Fitting a minibinder to the mixed surface of a nucleotidyltransferase domain

A surface that sets leucines and aromatic rings beside arginines and aspartates poses a double problem. A binder has to cover the greasy parts, yet any charge it shields from water along the way needs a new partner. The site considered here is such a surface, on a polymerase beta nucleotidyltransferase domain-containing protein from Geobacteraceae. All structures and binding effects below are computed by a model, and none is an experimental result.

The target sequence is: MIHADKEKLKRELVAALAVDENVEKIVIFGSFTRSATPHDMDVAVFCDSKDDYLTLALALRRKLRSLSNVIPIDLLPVTVPYDPASVFLQEINKGEVVYEKRH

The starting minibinder, 93 residues long, is: VKLLVSDSLEVLRFRQYEGYSDDPNIEYVGVDLILRLDSGRIVQLQIAIEFERDPDDGEFKAVAVKHDASNGANFDVRIVGPDTISITLIDSN

Structure prediction before any mutation:
């Protein structure tokens, strides 16, 4: 198995997504944060966008197509406003913030 | 979600993940496929599906679908049942 450099993968993820003005925060969560040899990457992308969810999800996944061929990426777009009590946010809140847009 | 994939397509990778929704009557599902075509060509097909709870029976049923494919491939992706998506390749030269 070819081991990917975790820090290189994080930089590539941010580079692919942070160019989008609507992306506010990127969080990597799940097993990637705990494993030296991760087999996938779980990514939450917090967006301030007026696009419907399906359009947003596909646009983000398209940006990650090349990286997703290096490592599987489970992408979870999160739009504002969101419910902070959501079950989905429990695991995301334990994750690593790799990008947060300054205002 | 159930996928009806054309016999001419070989599924090399299947991933399904949940989307985010604050509305208890709406669920989102994402599907990411790597497919081998009859030509041997490899294509990534990404699908996003919206489910709504049917007030008559309380079951979530697919109501909208969008997709995007790599490498210029064109697919016909349709809702064909309450939890079932049909995927066929559109032959474009």
């Amino acid at each position: 198995m070819i081991h990917a450099d975790k820090e290189k993968l994080k930089r590539e993820l941010v580079a692919a997504l942070a160019v989008d003005e609507n992306v506010e925060k990127i969080v990597i969560f799940g097993s990637f944060t705990r494993s030296a040899t991760p087999h996938d990457m779980d990514v939450a992308v917090f967006c301030d966008s007026k696009d419907d969810y399906l359009t947003l999800a596909l646009a983000l996944r398209r940006k990650l197509r090349s990286l997703s061929n290096v490592i599987p990426i489970d992408l979870l777009p999160v739009t504002v406003p969101y419910d902070p009590a959501s079950v989905f946010l429990q695991e995301i809140n334990k994750g690593e913030v790799v990008y947060e847009k300054r205002h | 979600v159930k996928l009806l994939v054309s016999d001419s397509l070989e599924v090399l990778r299947f991933r399904q993940y949940e989307g985010y929704s604050d509305d208890p009557n709406i669920e989102y599902v994402g599907v990411d496929l790597i497919l081998r075509l009859d030509s041997g060509r490899i294509v990534q097909l990404q699908i996003a599906i919206e489910f709504e709870r049917d007030p008559d029976d309380g079951e979530f049923k697919a109501v909208a679908v969008k997709h995007d494919a790599s490498n210029g491939a064109n697919f016909d992706v349709r809702i064909v049942g309450p939890d079932t998506i049909s995927i066929t390749l559109i032959d474009s030269n």

The binder presents several strands and their loops. Its Y20 lies among the target's V78, Y82 and F88, while its Y28, A48 and E50 gather around the target's L54. Its K66 and D68 pair with opposite charges on the target. Each variant carries one mutation and is compared with the reference, the best design so far, which at first is the starting sequence.

A64E, on the binder's fifth strand, is predicted to be tolerated. The alanine only grazes the target's L54, whereas the longer glutamate rests against it, and binder Y20 picks up a contact with target L76. The added contact brings no clear gain, so the reference stands.

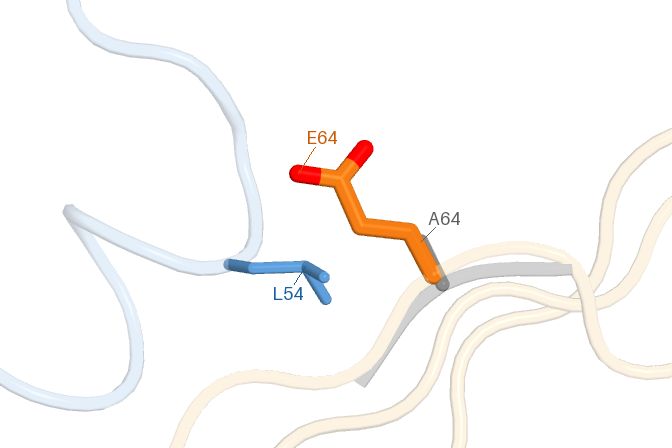
A64E beside target L54, with the old side chain in gray, the new one in orange and target residues in blue. Here and below, any dashes link polar atoms that lie close in one sampled model; some don't hold up in repeat predictions, and the text doesn't count them.

With D68Y, further along that strand, the modelled interface deteriorates severely. The aspartate forms salt bridges with R62 and R65 on a target helix, and the tyrosine variant cannot be placed on the target with confidence. A neutral ring probably cannot stand in for a carboxylate between these arginines.

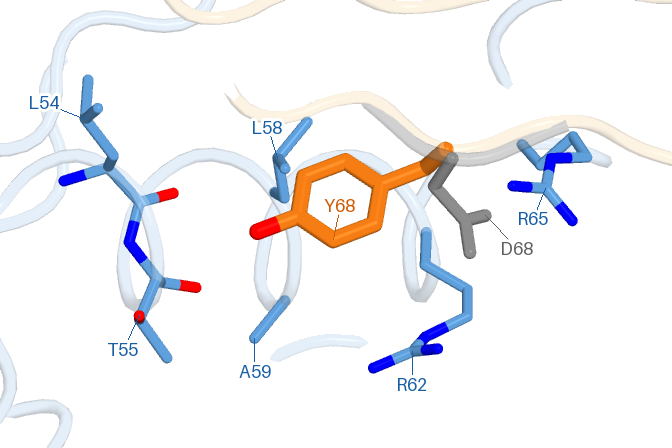
D68Y overlaid on the reference pose, near target L58, R62 and R65.

G19Y, in a binder loop, leaves the modelled interface about as good as before. Where glycine makes only glancing contact, tyrosine lies against the target's Y53, A57 and P77. However, binder E18 leaves target F88, and binder Y20 loses both its packing on target Y82 and its hydrogen bond to the backbone of target D83. Gains and losses appear to cancel, and the glycine stays.

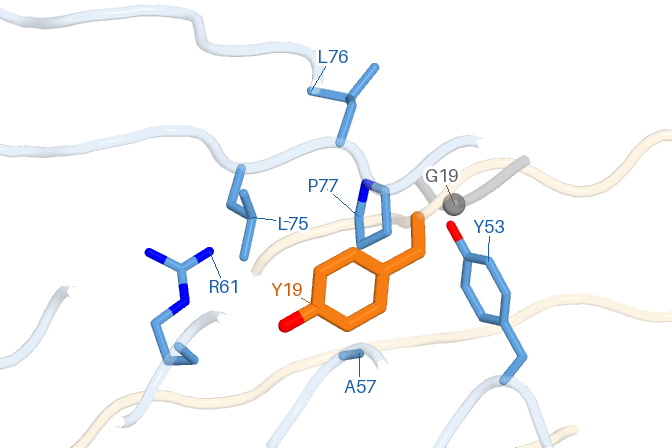
G19Y with target Y53, A57 and P77.

Y28K, on the third strand, is predicted to be highly damaging. The tyrosine covers the target's Y53 and L54, and with lysine there is no reliable pose. A flexible chain with a charged tip is plausibly a poor replacement for a broad ring on this hydrophobic patch.

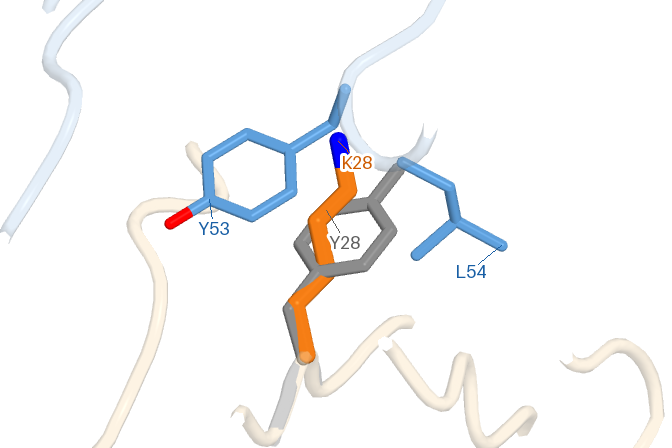
Y28K superimposed on the reference pose, next to target Y53 and L54.

Reversing a charge on the second strand with R15E makes little difference to the prediction. The arginine leans on the target's P72, while the glutamate finds no lasting partner. Elsewhere, binder D32 gains a salt bridge with target R61 and binder E18 slips off target F88. The proline contact seems dispensable, but the mutation offers no advantage and is set aside.

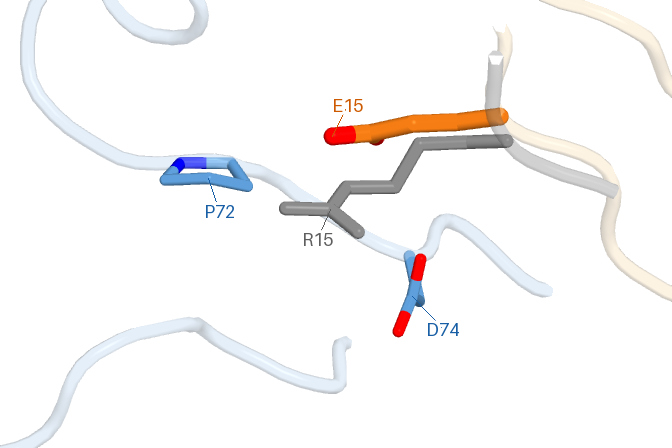
R15E near target P72 and D74.

On the same strand, R13W makes the modelled interface deteriorate sharply. The arginine merely brushes the target's S68, yet the tryptophan variant has no dependable placement. So faint a contact does not explain so large an effect.

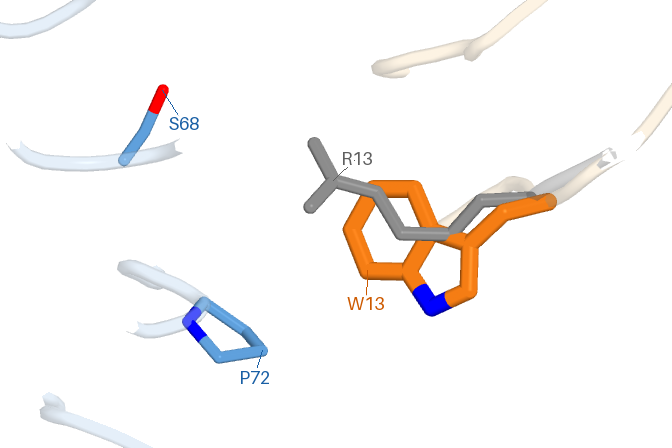
R13W laid onto the reference pose, with target S68 and P72.

G30L, on the third strand, is predicted to be advantageous. Glycine, having no side chain, scarcely reaches the target's R61, whereas leucine settles against A57 on the same helix. Binder D32 also pairs with target R61, although binder E18 and D22 lose their packing on target F88 and Y82, respectively. Leucine likely fills a gap above the small alanine, and it generally suits a strand better than glycine does. This variant becomes the reference.

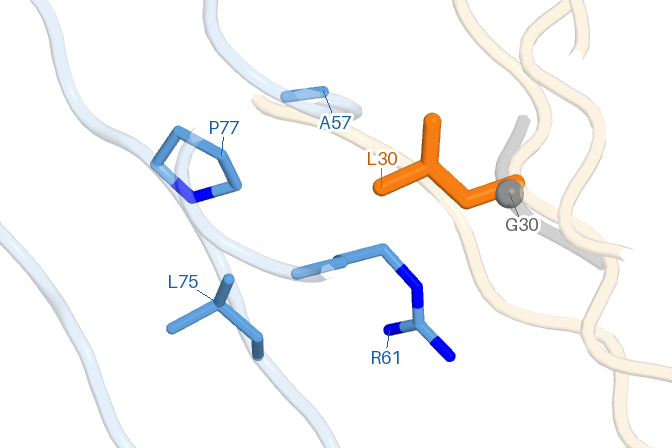
G30L among target A57, R61, L75 and P77.

The fifth-strand mutation D68K is predicted to do heavy damage. The aspartate's salt bridges with the target's R62 and R65 cannot form with lysine, and no trustworthy pose emerges. Like tyrosine, lysine removes the negative charge, and it presumably adds repulsion as well.

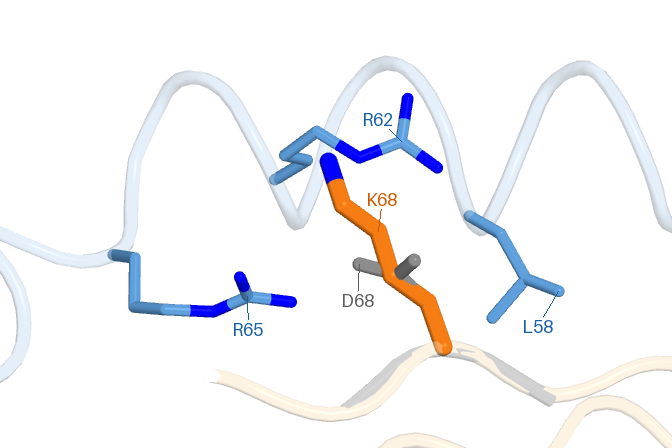
D68K overlaid on the reference pose, facing target L58, R62 and R65.

With R13N on the second strand, the modelled interface deteriorates drastically. In the current reference the arginine only skims the target's P72, but the asparagine variant cannot be docked convincingly. Since a small polar residue fares as poorly as tryptophan, excess bulk is unlikely to be the whole story.

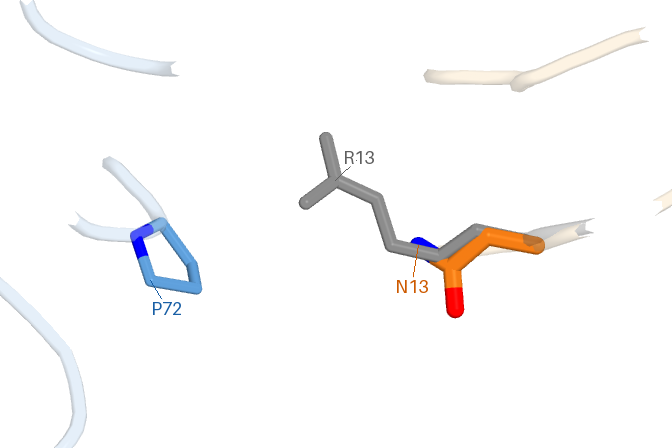
R13N placed on the reference pose, beside target P72.

H67W, on the fifth strand, is predicted to be neutral. Histidine and tryptophan both make only marginal contact with the target's L58. Side chains alternate between the faces of a strand, so this one, between binder K66 and D68, probably points away from the target. The histidine is retained.

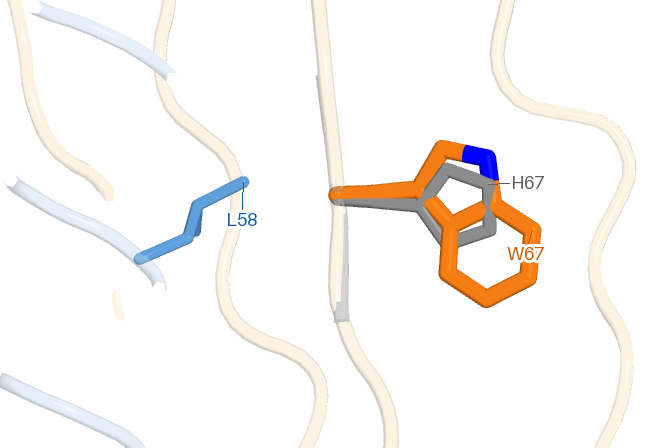
H67W and target L58.

The loop mutation D22E is tolerated in the model, with no net gain. The aspartate hydrogen-bonds to the backbone of the target's D83, while the longer glutamate hardly meets it. Binder Y20 loses its packing on target Y82, and binder D32 its salt bridge with target R61. In exchange, binder R13 hydrogen-bonds to target N69 and binder R15 to the backbone of target S68. The trade looks even, and the reference is unchanged.

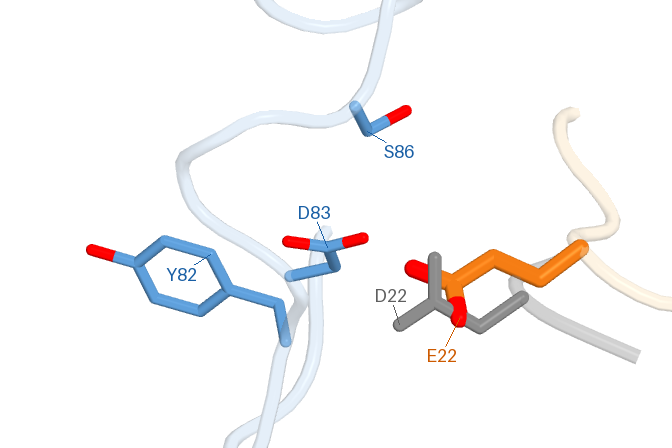
D22E near target Y82, D83 and S86.

V65N, on the binder's fifth strand, is predicted to be damaging. Both residues lie at the fringe of the target's L54, so the contacts offer no explanation. Valine favors strands and asparagine much less so, which may unsettle the segment carrying binder K66 and D68.

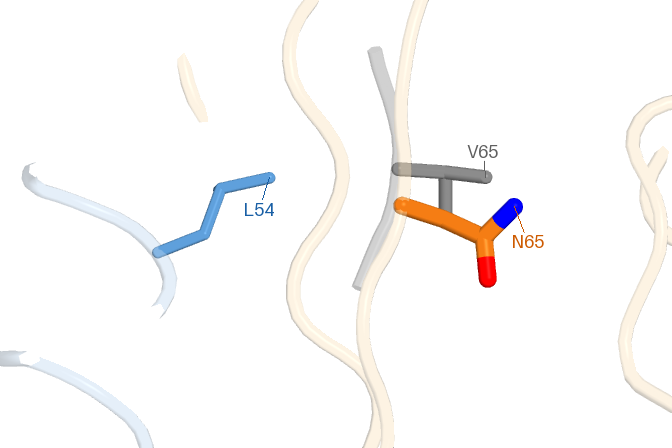
V65N alongside target L54.

R13M, on the second strand, causes a steep deterioration of the modelled interface. The arginine's slight contact with the target's P72 gives way to a complex with no settled pose. Methionine keeps much of arginine's length, so the common loss across all three replacements is the charged, hydrogen-bonding guanidinium group. It may support the binder's own fold or its attraction to the target, though the contacts show neither.

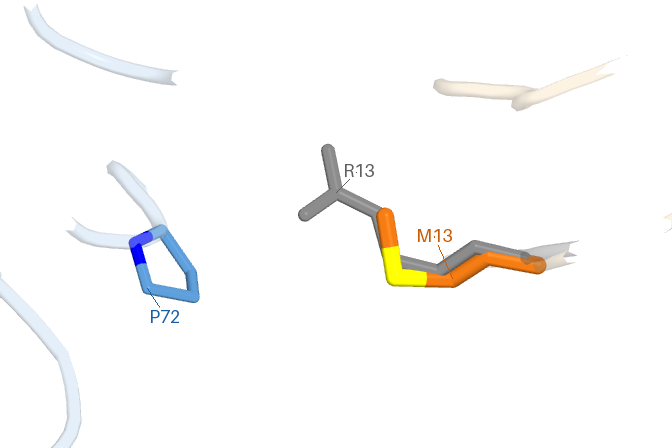
R13M superimposed on the reference pose, with target P72.

D68H, on the fifth strand, is predicted to be severely damaging. Histidine cannot reproduce the aspartate's ion pairs with the target's R62 and R65, and the variant's position on the target is uncertain. Together with tyrosine and lysine, it suggests that this spot needs a negative charge.

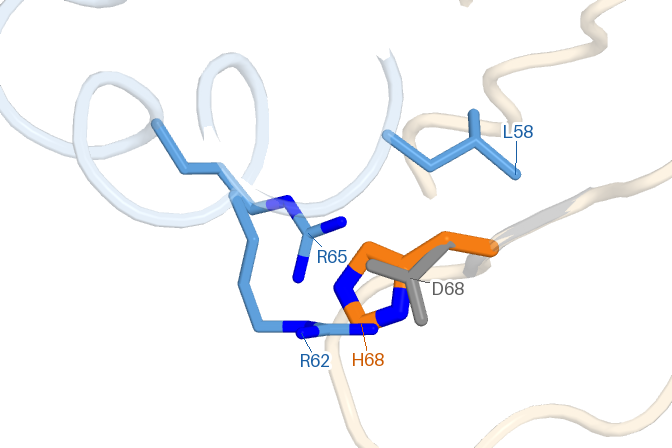
D68H laid onto the reference pose, near target L58, R62 and R65.

When the loop glycine is replaced in G19I, the modelled interface deteriorates. Isoleucine packs against the target's Y53, which glycine only grazes, and binder R13 gains a hydrogen bond to target N69. But binder Y20 loses its backbone hydrogen bond to target Y53 and its packing on target V78 and Y82. Tyrosine at position 19 spared that bond, so the trouble may be isoleucine's branching close to the backbone more than its size.

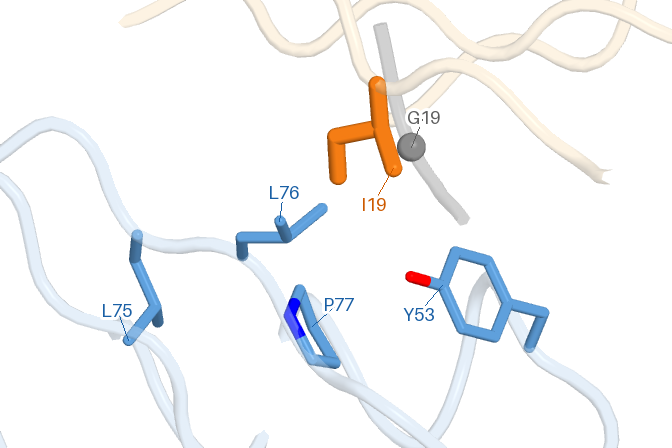
G19I with target Y53, L75, L76 and P77.

With E18L on the second strand, the modelled interface improves. Glutamate and leucine alike sit just at the edge of the target's L76 and F88, so no new contact accounts for the gain. Removing a charge from beside these hydrophobic residues may lower the cost of shedding water. The leucine joins L30 in the new reference.

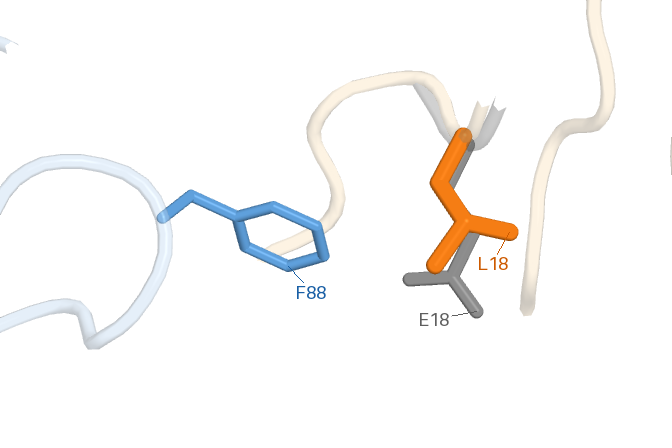
E18L next to target F88.

K66L, on the fifth strand, is predicted to be very damaging. The lysine forms a salt bridge with the target's D52, hydrogen-bonds to its T55 and lies across its L54. The leucine variant yields no credible pose. Leucine could in principle supply the packing, so the loss of the charged tip is the likely cause.

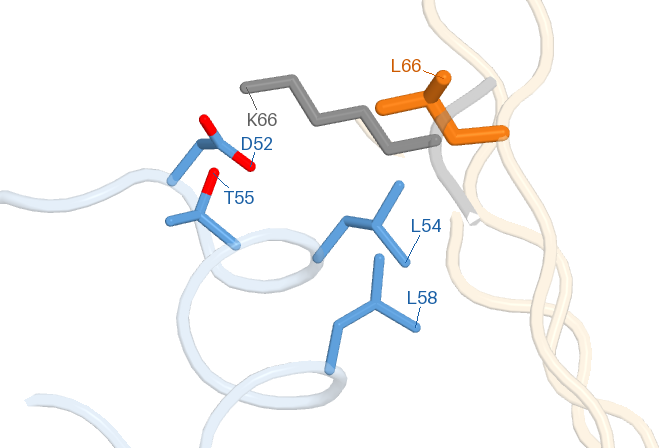
K66L among target D52, L54, T55 and L58.

Y17R, on the second strand, is advantageous in the prediction. The tyrosine rests on the target's D74 and L75, and the arginine on its D74 and L76. Binder R13 now hydrogen-bonds to the backbone of target S68 and packs against target P72, while binder L30 reaches target Y53. A positive charge near D74 plausibly helps, although R17 itself shows no salt bridge. The mutation is carried forward.

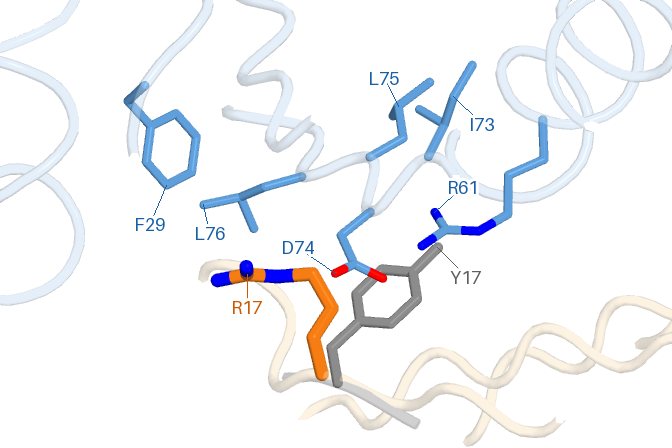
Y17R with target D74, L75 and L76.

The best design overall combines G30L, E18L and Y17R. Its interface is modelled with confidence and is predicted to be far better than that of the starting design.

Its sequence is: VKLLVSDSLEVLRFRQRLGYSDDPNIEYVLVDLILRLDSGRIVQLQIAIEFERDPDDGEFKAVAVKHDASNGANFDVRIVGPDTISITLIDSN

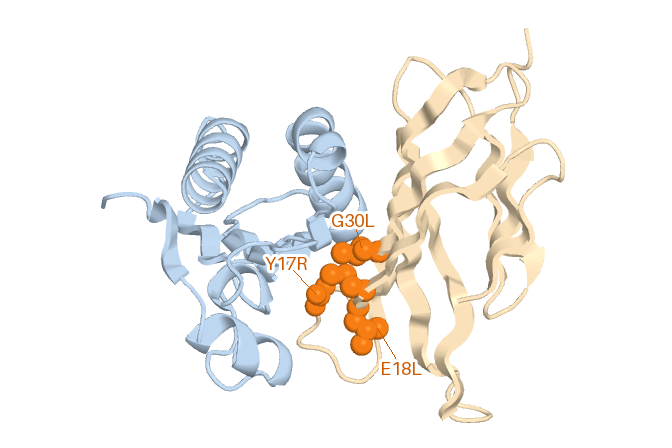
The final complex, with the target in pale blue, the binder in pale orange and the side chains that differ from the start as orange spheres.

For this target, the predictions favor hydrophobic cover with well-matched charges around it. The binder should keep a ring at position 28 over the target's Y53 and L54, and a leucine at 30 against the target's Y53, A57 and R61. Leucine is preferred to glutamate at binder position 18, near target L76 and F88. Binder Y20, which is never mutated here, contacts the target's Y53, V78, Y82 and F88, and its backbone hydrogen bond to Y53 appears worth protecting.

Among the charges, the model favors aspartate at binder position 68 for the target's R62 and R65, and lysine at 66 for the target's D52 and T55. It prefers arginine at 17 beside target D74, and keeps arginine at 13 despite that residue's initially faint contacts. Binder R15 and D32 end up paired with target D40 and D74 and with target R61, respectively, but neither pairing is shown to be essential. The changes to avoid are removing the charge at binder positions 13, 66 or 68, or placing lysine at 28, isoleucine at 19 or asparagine at 65. Extra bulk at 19, 64 or 67 brings no predicted benefit, even where it adds contact.